Designing an antibody Fv against a T9SS type A sorting domain

A phenylalanine on a beta strand marks this site, surrounded by aliphatic and basic side chains. It belongs to a T9SS type A sorting domain-containing protein from the FCB group.

Target: MYELSQNYPNPFNPTTTLSYAIPRSGDVTLIIYNILGEEIISLVNEFKSAGRYEITWDASAQSSGIYFYRLKSGDFEETKKMVLLK

Starting Fv: VH: QVQLVQSGGEVKKPGASVKVSCKASGYTSNIRIASWVRQAPGQGLEWMGWINEIMKETKYAQKVQGRVSMTIDTHTSTANMELRSLRSDDTAVYYCAKPPSEDYDEDSLHGMDVWGQGTTVTVSS VL: DVVMTQSPLSLPVTLGQPASISCRSSQSVLNDYYGNYLSWFQQRPGQSPRRLIYKASNRASGVPDRFSGSGSGTDFTLKISRVEAEDVGVYYCMQNLQLPLTFGGGTKVEIK

Structure prediction before any mutation:
Amino acid sequence: MYELSQNYPNPFNPTTTLSYAIPRSGDVTLIIYNILGEEIISLVNEFKSAGRYEITWDASAQSSGIYFYRLKSGDFEETKKMVLLK
Amino acid sequence: QVQLVQSGGEVKKPGASVKVSCKASGYTSNIRIASWVRQAPGQGLEWMGWINEIMKETKYAQKVQGRVSMTIDTHTSTANMELRSLRSDDTAVYYCAKPPSEDYDEDSLHGMDVWGQGTTVTVSS
Amino acid sequence: DVVMTQSPLSLPVTLGQPASISCRSSQSVLNDYYGNYLSWFQQRPGQSPRRLIYKASNRASGVPDRFSGSGSGTDFTLKISRVEAEDVGVYYCMQNLQLPLTFGGGTKVEIK
Repeated sequence: MYELSQNYPNPFNPTTTLSYAIPRSGDVTLIIYNILGEEIISLVNEFKSAGRYEITWDASAQSSGIYFYRLKSGDFEETKKMVLLK
Repeated sequence: QVQLVQSGGEVKKPGASVKVSCKASGYTSNIRIASWVRQAPGQGLEWMGWINEIMKETKYAQKVQGRVSMTIDTHTSTANMELRSLRSDDTAVYYCAKPPSEDYDEDSLHGMDVWGQGTTVTVSS
Repeated sequence: DVVMTQSPLSLPVTLGQPASISCRSSQSVLNDYYGNYLSWFQQRPGQSPRRLIYKASNRASGVPDRFSGSGSGTDFTLKISRVEAEDVGVYYCMQNLQLPLTFGGGTKVEIK
């Protein structure tokens, strides 16, 4: 089952962990956006086997605020928000 | 400085639909999140709904649920609100508003920093 | 829904004198991390609303310092230290902690 979890910690400073699951092997993207919808960074852009994954984002170069992270794999797409509080 | 420029006023008959557009322009003019607020003649402000295109979320006030659709065209930086099955009590000035582009606290997404000039919709038989 | 109650409904004021508007919410608008999610708006006759105050006490850009906000939780006040002719209009509080966003009924400020 596809899953995108809420980041932890949230709010975070400056590091947070993003967790997701994919039930089938395939291409996976995990991209961070700002509130203007601009891409900040692509944390994942590769083929992955079915499984559960974690990745850490270090936002030390970013201003405090709300950010969005979006997982795409196959037809699955989900977006969640997170709060950077420096 | 960003500006929200709304479409012109309209006169409609009961049962018709109206679509109000709200175009963002200016230095940091991307619009991905917007609220719609209306004001009947001589009355206060009434929130109609909110759209977050980044998260693909919409929320509508109960009073208009089922009759309203809100969208954002990110290519043209234009928010649109359509209200269907119009009634005489829908006569109002309709405003769009967007949150601040800066000052990223938790509820900046629901803020109403920049307001459009308003669009008068008159529903008369 | 969070009900916002303003008082007074009408506030006749003398130029140069202070004015005070009260807003009360039916439930707390305080967030433990980010403070109070309470905004104040001014609507001059024939114009769109203009944000004056956000987070209960922060002045929006370009707002004169004669406007100030205070309060926490459920009780909030907008003060105008010295009323000017341009301050005529209707003032609204709004909570933006939770959806639906809700406005107070408005306070009409006029010069007597």

All structures and binding effects here are computed, and none is measured. Binder residues carry HC or LC for heavy or light chain, unlabelled residues are the target's, and numbering is sequential along each chain. Each variant is built on the template, the best design so far.

We begin with lysine in place of HC Pro100 and asparagine in place of HC Ser101, both of which graze Ile35. Relative to the template, predicted binding deteriorates sharply. No reliable pose emerges; polar groups may suit this greasy loop poorly.

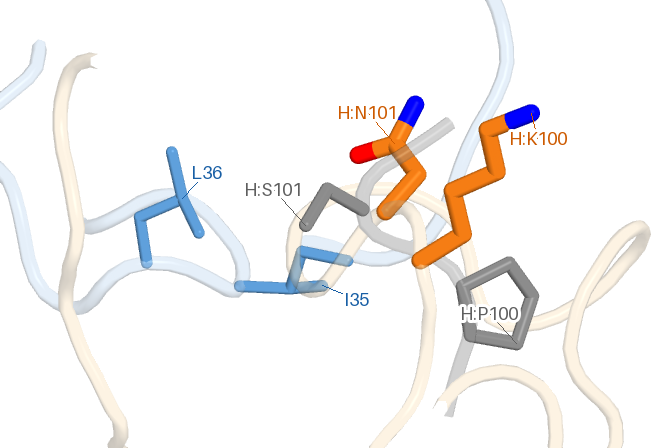
HC Lys100 and Asn101 overlaid on the earlier pose near Ile35 and Leu36, with old side chains gray, new ones orange and the target blue. In every panel, a dashed line is a polar contact in that particular model; the text counts only contacts that most of the models share.

Next, isoleucine replaces HC Arg32, which hydrogen-bonds to the Leu36 backbone; valine replaces HC Pro100; and leucine replaces HC Tyr104, which rests on Ile35. The predicted effect is about null. HC Ile32 lies against Ile35, Leu36 and Gly37, perhaps offsetting the lost bond, while the other two contribute little contact.

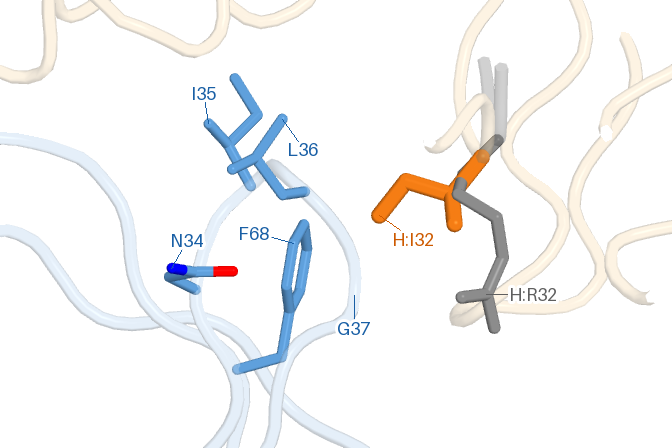
HC Ile32 with Ile35, Leu36 and Gly37.

Now take phenylalanine in place of HC Asn30, leucine in place of HC Tyr104 and tyrosine in place of HC Leu109. The old residues touch, respectively, Leu36, Ile35, and the patch of Ile66, Phe68 and Lys81. Predicted affinity is severely compromised, with no dependable pose. The leucine was tolerated before, so suspicion falls on the new rings.

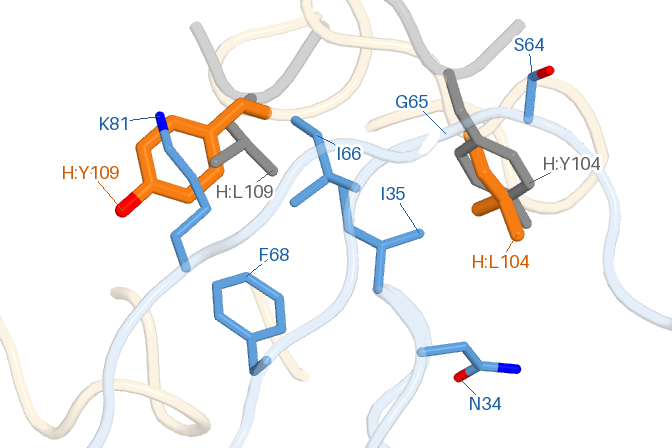
HC Tyr109 and Leu104 with Ile35, Ile66, Phe68 and Lys81.

Another variant has valine for HC Pro100, tyrosine for HC Ser101 and aspartate for HC Glu106, replacing light touches on Ile35, Leu36 and Ile66. The modelled interface is plausibly as stable as before. HC Tyr101 settles on Ile35, but LC Tyr34 leaves Val83, so gains and losses may cancel.

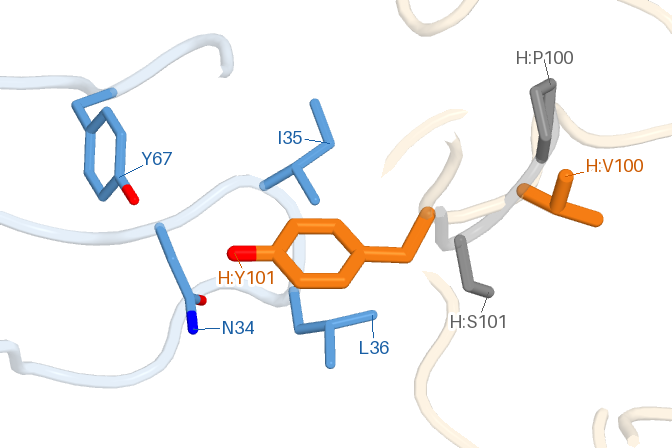
HC Tyr101 and Val100 near Ile35 and Leu36.

Consider arginine for HC Tyr104, tyrosine for HC Leu109 and asparagine for LC Tyr34, which covers Pro11 and Val83. Predicted binding deteriorates greatly. The complex cannot be placed reliably, perhaps because three nonpolar contacts are disturbed together.

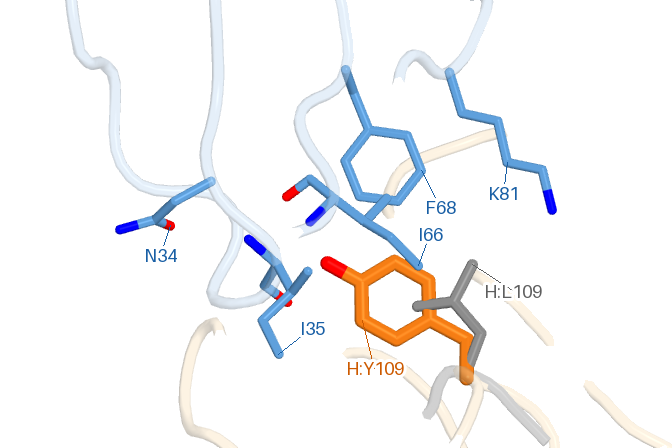
HC Tyr109 overlaid on the earlier pose near Ile66, Phe68 and Lys81.

Valine then replaces HC Tyr104 by Ile35, tyrosine replaces HC Glu106 by Ile66, and aspartate replaces HC Leu109. The computed effect is strongly unfavorable, leaving no credible pose. Burying a carboxylate against Ile66 and Phe68 would probably cost more than Lys81 could repay.

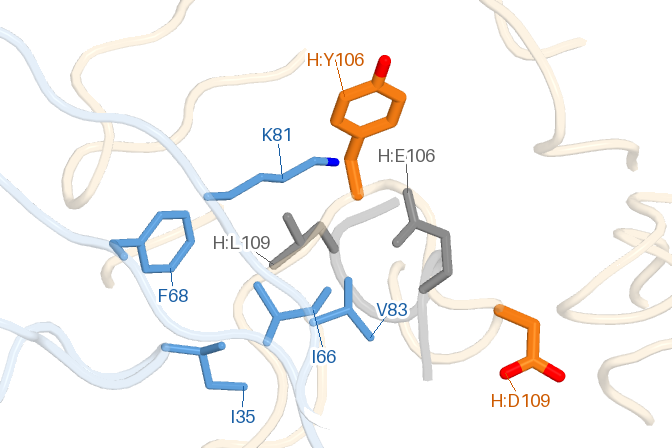
HC Asp109 and Tyr106 overlaid on the earlier pose near Ile66, Phe68 and Lys81.

Now isoleucine stands in place of HC Asn30, beside Leu36, and phenylalanine in place of HC Leu109, on Phe68. Predicted affinity is badly compromised and the pose is uncertain. Both newcomers are hydrophobic, so greasiness alone seems insufficient.

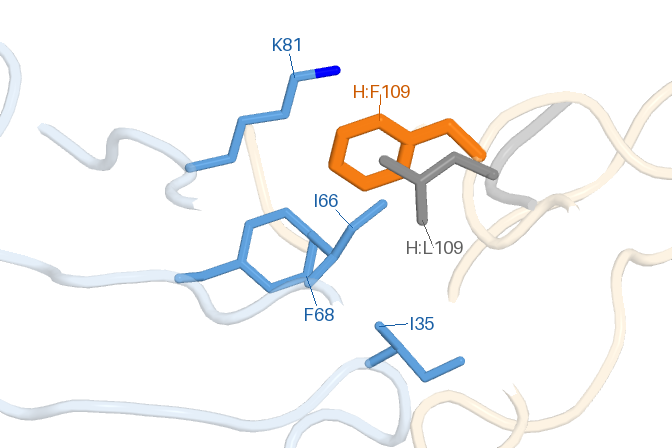
HC Phe109 overlaid on the earlier pose near Ile66 and Phe68.

The next pair is glutamine for HC Asn52, which brushes Phe68, and alanine for HC Leu109. The modelled interface is plausibly far less stable, with no settled pose. Alanine may leave a gap where rings would crowd, suggesting a fit specific to leucine, though accompanying substitutions cloud each comparison.

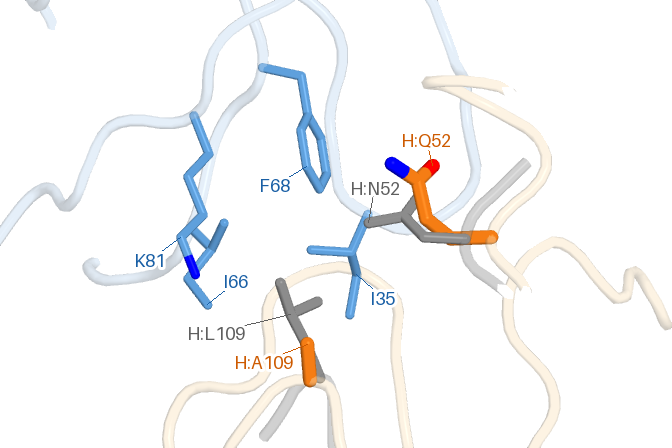
HC Ala109 and Gln52 overlaid on the earlier pose near Ile66 and Phe68.

Take phenylalanine for HC Tyr104, on Ile35, and valine for LC Tyr34, on Pro11 and Val83. Predicted binding persists essentially unchanged. HC Phe104 moves to Ser64, LC Val34 makes no lasting contact, and HC Pro99 meets Ile35. Neither tyrosine appears essential.

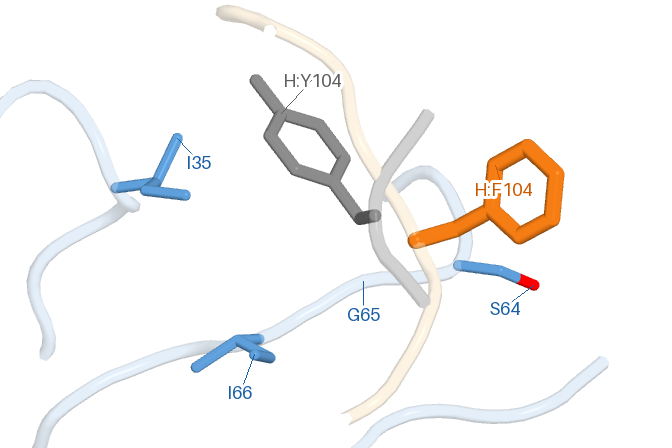
HC Phe104 with Ile35 and Ser64.

Leucine now replaces both HC Ile54, which touches Ile35, Gly37 and Phe68, and HC Ser101, which skims Ile35 and Leu36. The predicted effect is favorable, and this variant becomes the template. HC Leu54 keeps Ile35, Phe68 and a backbone hydrogen bond to Arg70, and adds one to Thr79. HC Leu101 lies against Leu36. Better nonpolar cover of the loop may help, but the credit cannot be divided.

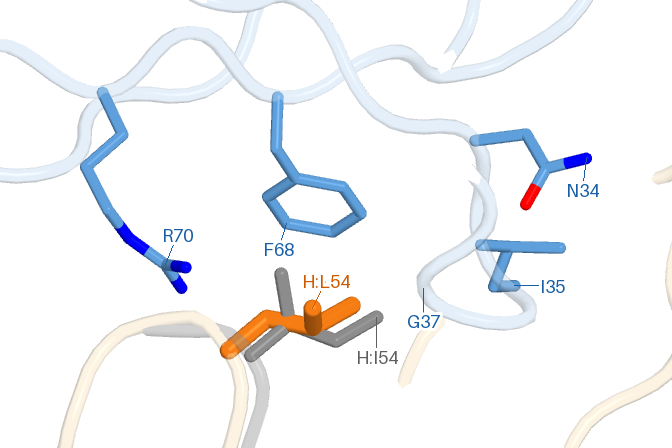
HC Leu54 with Ile35, Phe68 and Arg70.

On this template, tyrosine replaces HC Asn30, beside Leu36, while leucine replaces HC Asp105 and tyrosine replaces HC Ser108, both grazing Ile66. Predicted affinity is heavily compromised. No trustworthy pose remains to explain it, though added bulk may obstruct the approach.

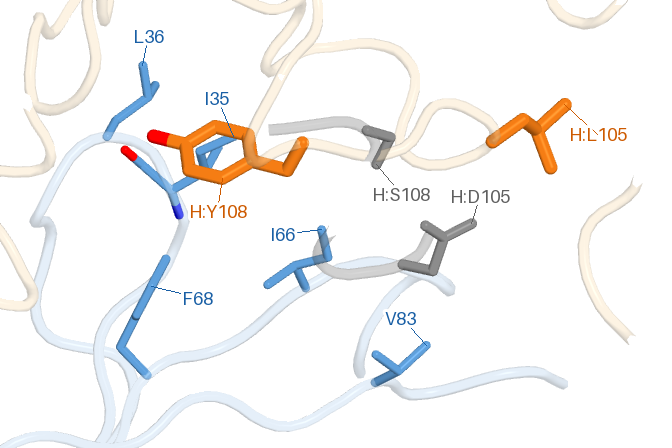
HC Tyr108 and Leu105 overlaid on the earlier pose near Ile66 and Val83.

Next come glycine for HC Asn30, on Leu36, and arginine for HC Leu109, which now also reaches Ile35. The modelled interface is plausibly much less stable and has no well-defined pose. Arginine would bring positive charge to a nonpolar patch beside Lys81, and glycine may loosen its loop.

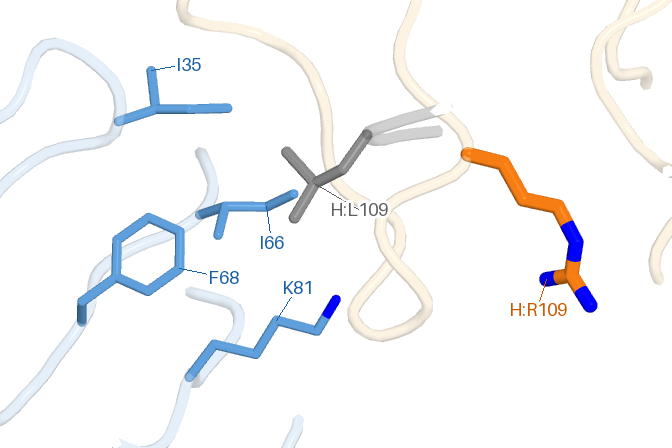
HC Arg109 with Ile66, Phe68 and Lys81.

Consider isoleucine for HC Arg32, now on Gly37; aspartate for HC Tyr104, now on Ser64 and Leu85; and histidine for LC Tyr34, lightly touching Pro11 and Leu85. Predicted binding deteriorates steeply, without a convincing pose. The isoleucine was tolerated earlier, making the polar newcomers likelier causes.

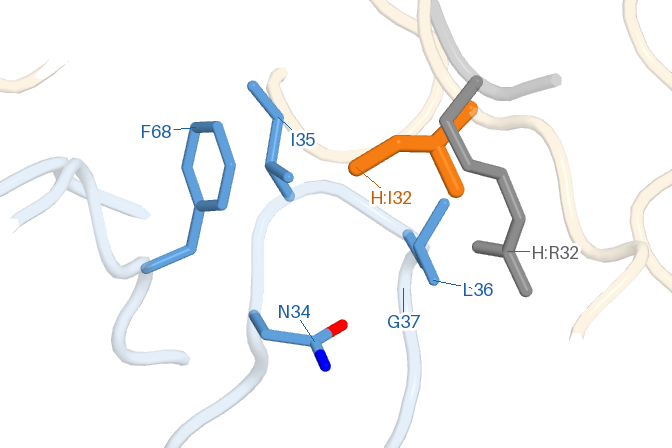
HC Ile32 with Ile35, Leu36 and Gly37.

Now asparagine replaces HC Thr28, serine replaces HC Pro100 and phenylalanine replaces LC Tyr34. The old residues only brush Leu36, Ile35, and Pro11 with Leu85, respectively. The computed effect is strongly favorable, and this becomes the template. LC Phe34 nestles against Pro11, Val83 and Leu85, while the HC substitutions stay peripheral. Shedding the hydroxyl may let the ring seat better, although serine could also reshape CDR-H3.

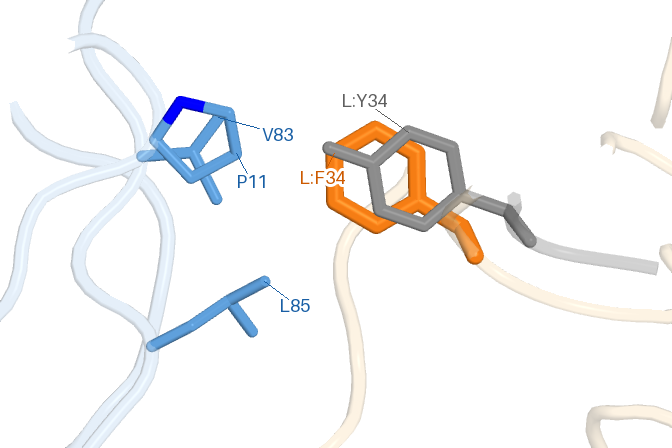
LC Phe34 with Pro11, Val83 and Leu85.

Then isoleucine replaces HC Asp107, near Ile66, while histidine replaces LC Tyr33 and tyrosine replaces LC Phe34, both on Pro11 and Leu85. Predicted affinity is greatly compromised. None of the new residues holds a contact, and the pose shifts: HC Glu53 pairs with Arg70, but HC Arg32 nears that same positive charge and HC Leu54 leaves Ile35. More polar rings may weaken the light chain's hold.

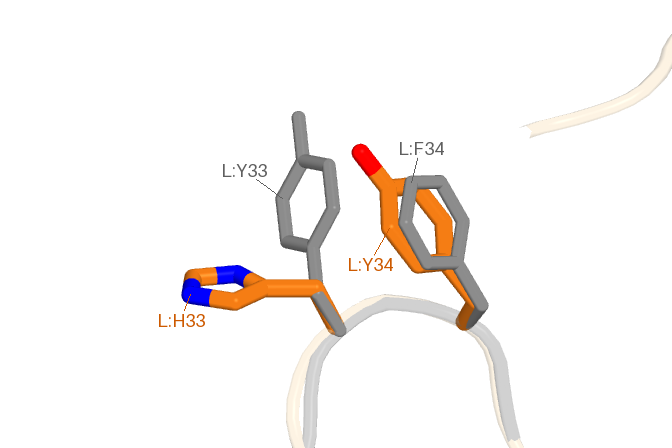
LC Tyr34 and His33, with the old binder overlaid on the new pose and no target residue close enough to draw.

Take asparagine for HC Glu106, which grazes Ile66, and alanine for HC Gly111, which has no lasting contact. The modelled interface is plausibly as stable as before. HC Asn106 meets Gly65 and forms a backbone hydrogen bond with Ile66, while HC Ala111 stays clear. Why the new bond brings no gain is unclear.

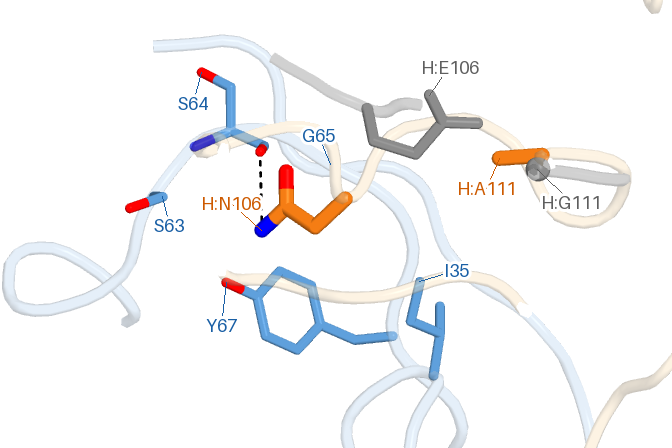
HC Asn106 and Ala111 near Ser64 and Gly65, with the old binder overlaid on the new pose.

The best design carries HC Asn28, Leu54, Ser100 and Leu101 with LC Phe34. It is predicted to bind far better than the start, with a moderately confident interface.

Final Fv: VH: QVQLVQSGGEVKKPGASVKVSCKASGYNSNIRIASWVRQAPGQGLEWMGWINELMKETKYAQKVQGRVSMTIDTHTSTANMELRSLRSDDTAVYYCAKPSLEDYDEDSLHGMDVWGQGTTVTVSS VL: DVVMTQSPLSLPVTLGQPASISCRSSQSVLNDYFGNYLSWFQQRPGQSPRRLIYKASNRASGVPDRFSGSGSGTDFTLKISRVEAEDVGVYYCMQNLQLPLTFGGGTKVEIK

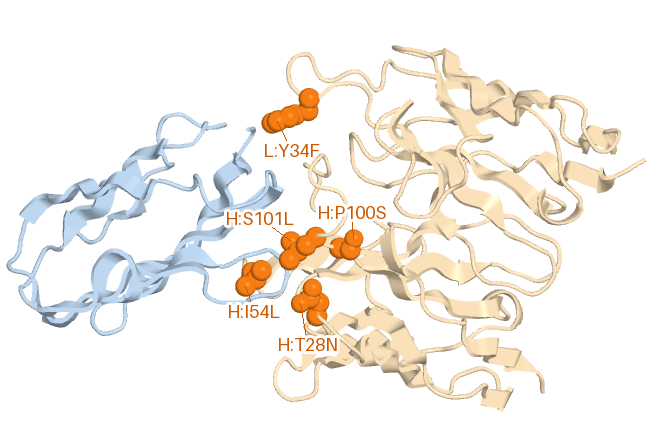
The final complex, target pale blue and binder pale orange, with changed side chains as orange spheres.

The predictions favor nonpolar cover of three patches. The Ile35 to Gly37 loop takes leucines at HC 54 and 101. The strand face around Phe68 takes HC Met55 and HC Leu109. Pro11, Val83 and Leu85 take the rings of LC Tyr33 and LC Phe34. HC 106 appears tolerant, as does HC 104 toward leucine or phenylalanine. The predictions argue against charge at HC 100, 104 or 109, more polar side chains at LC 33 and 34, and replacing HC Leu109 or HC Asn30, although none of these substitutions was tested alone.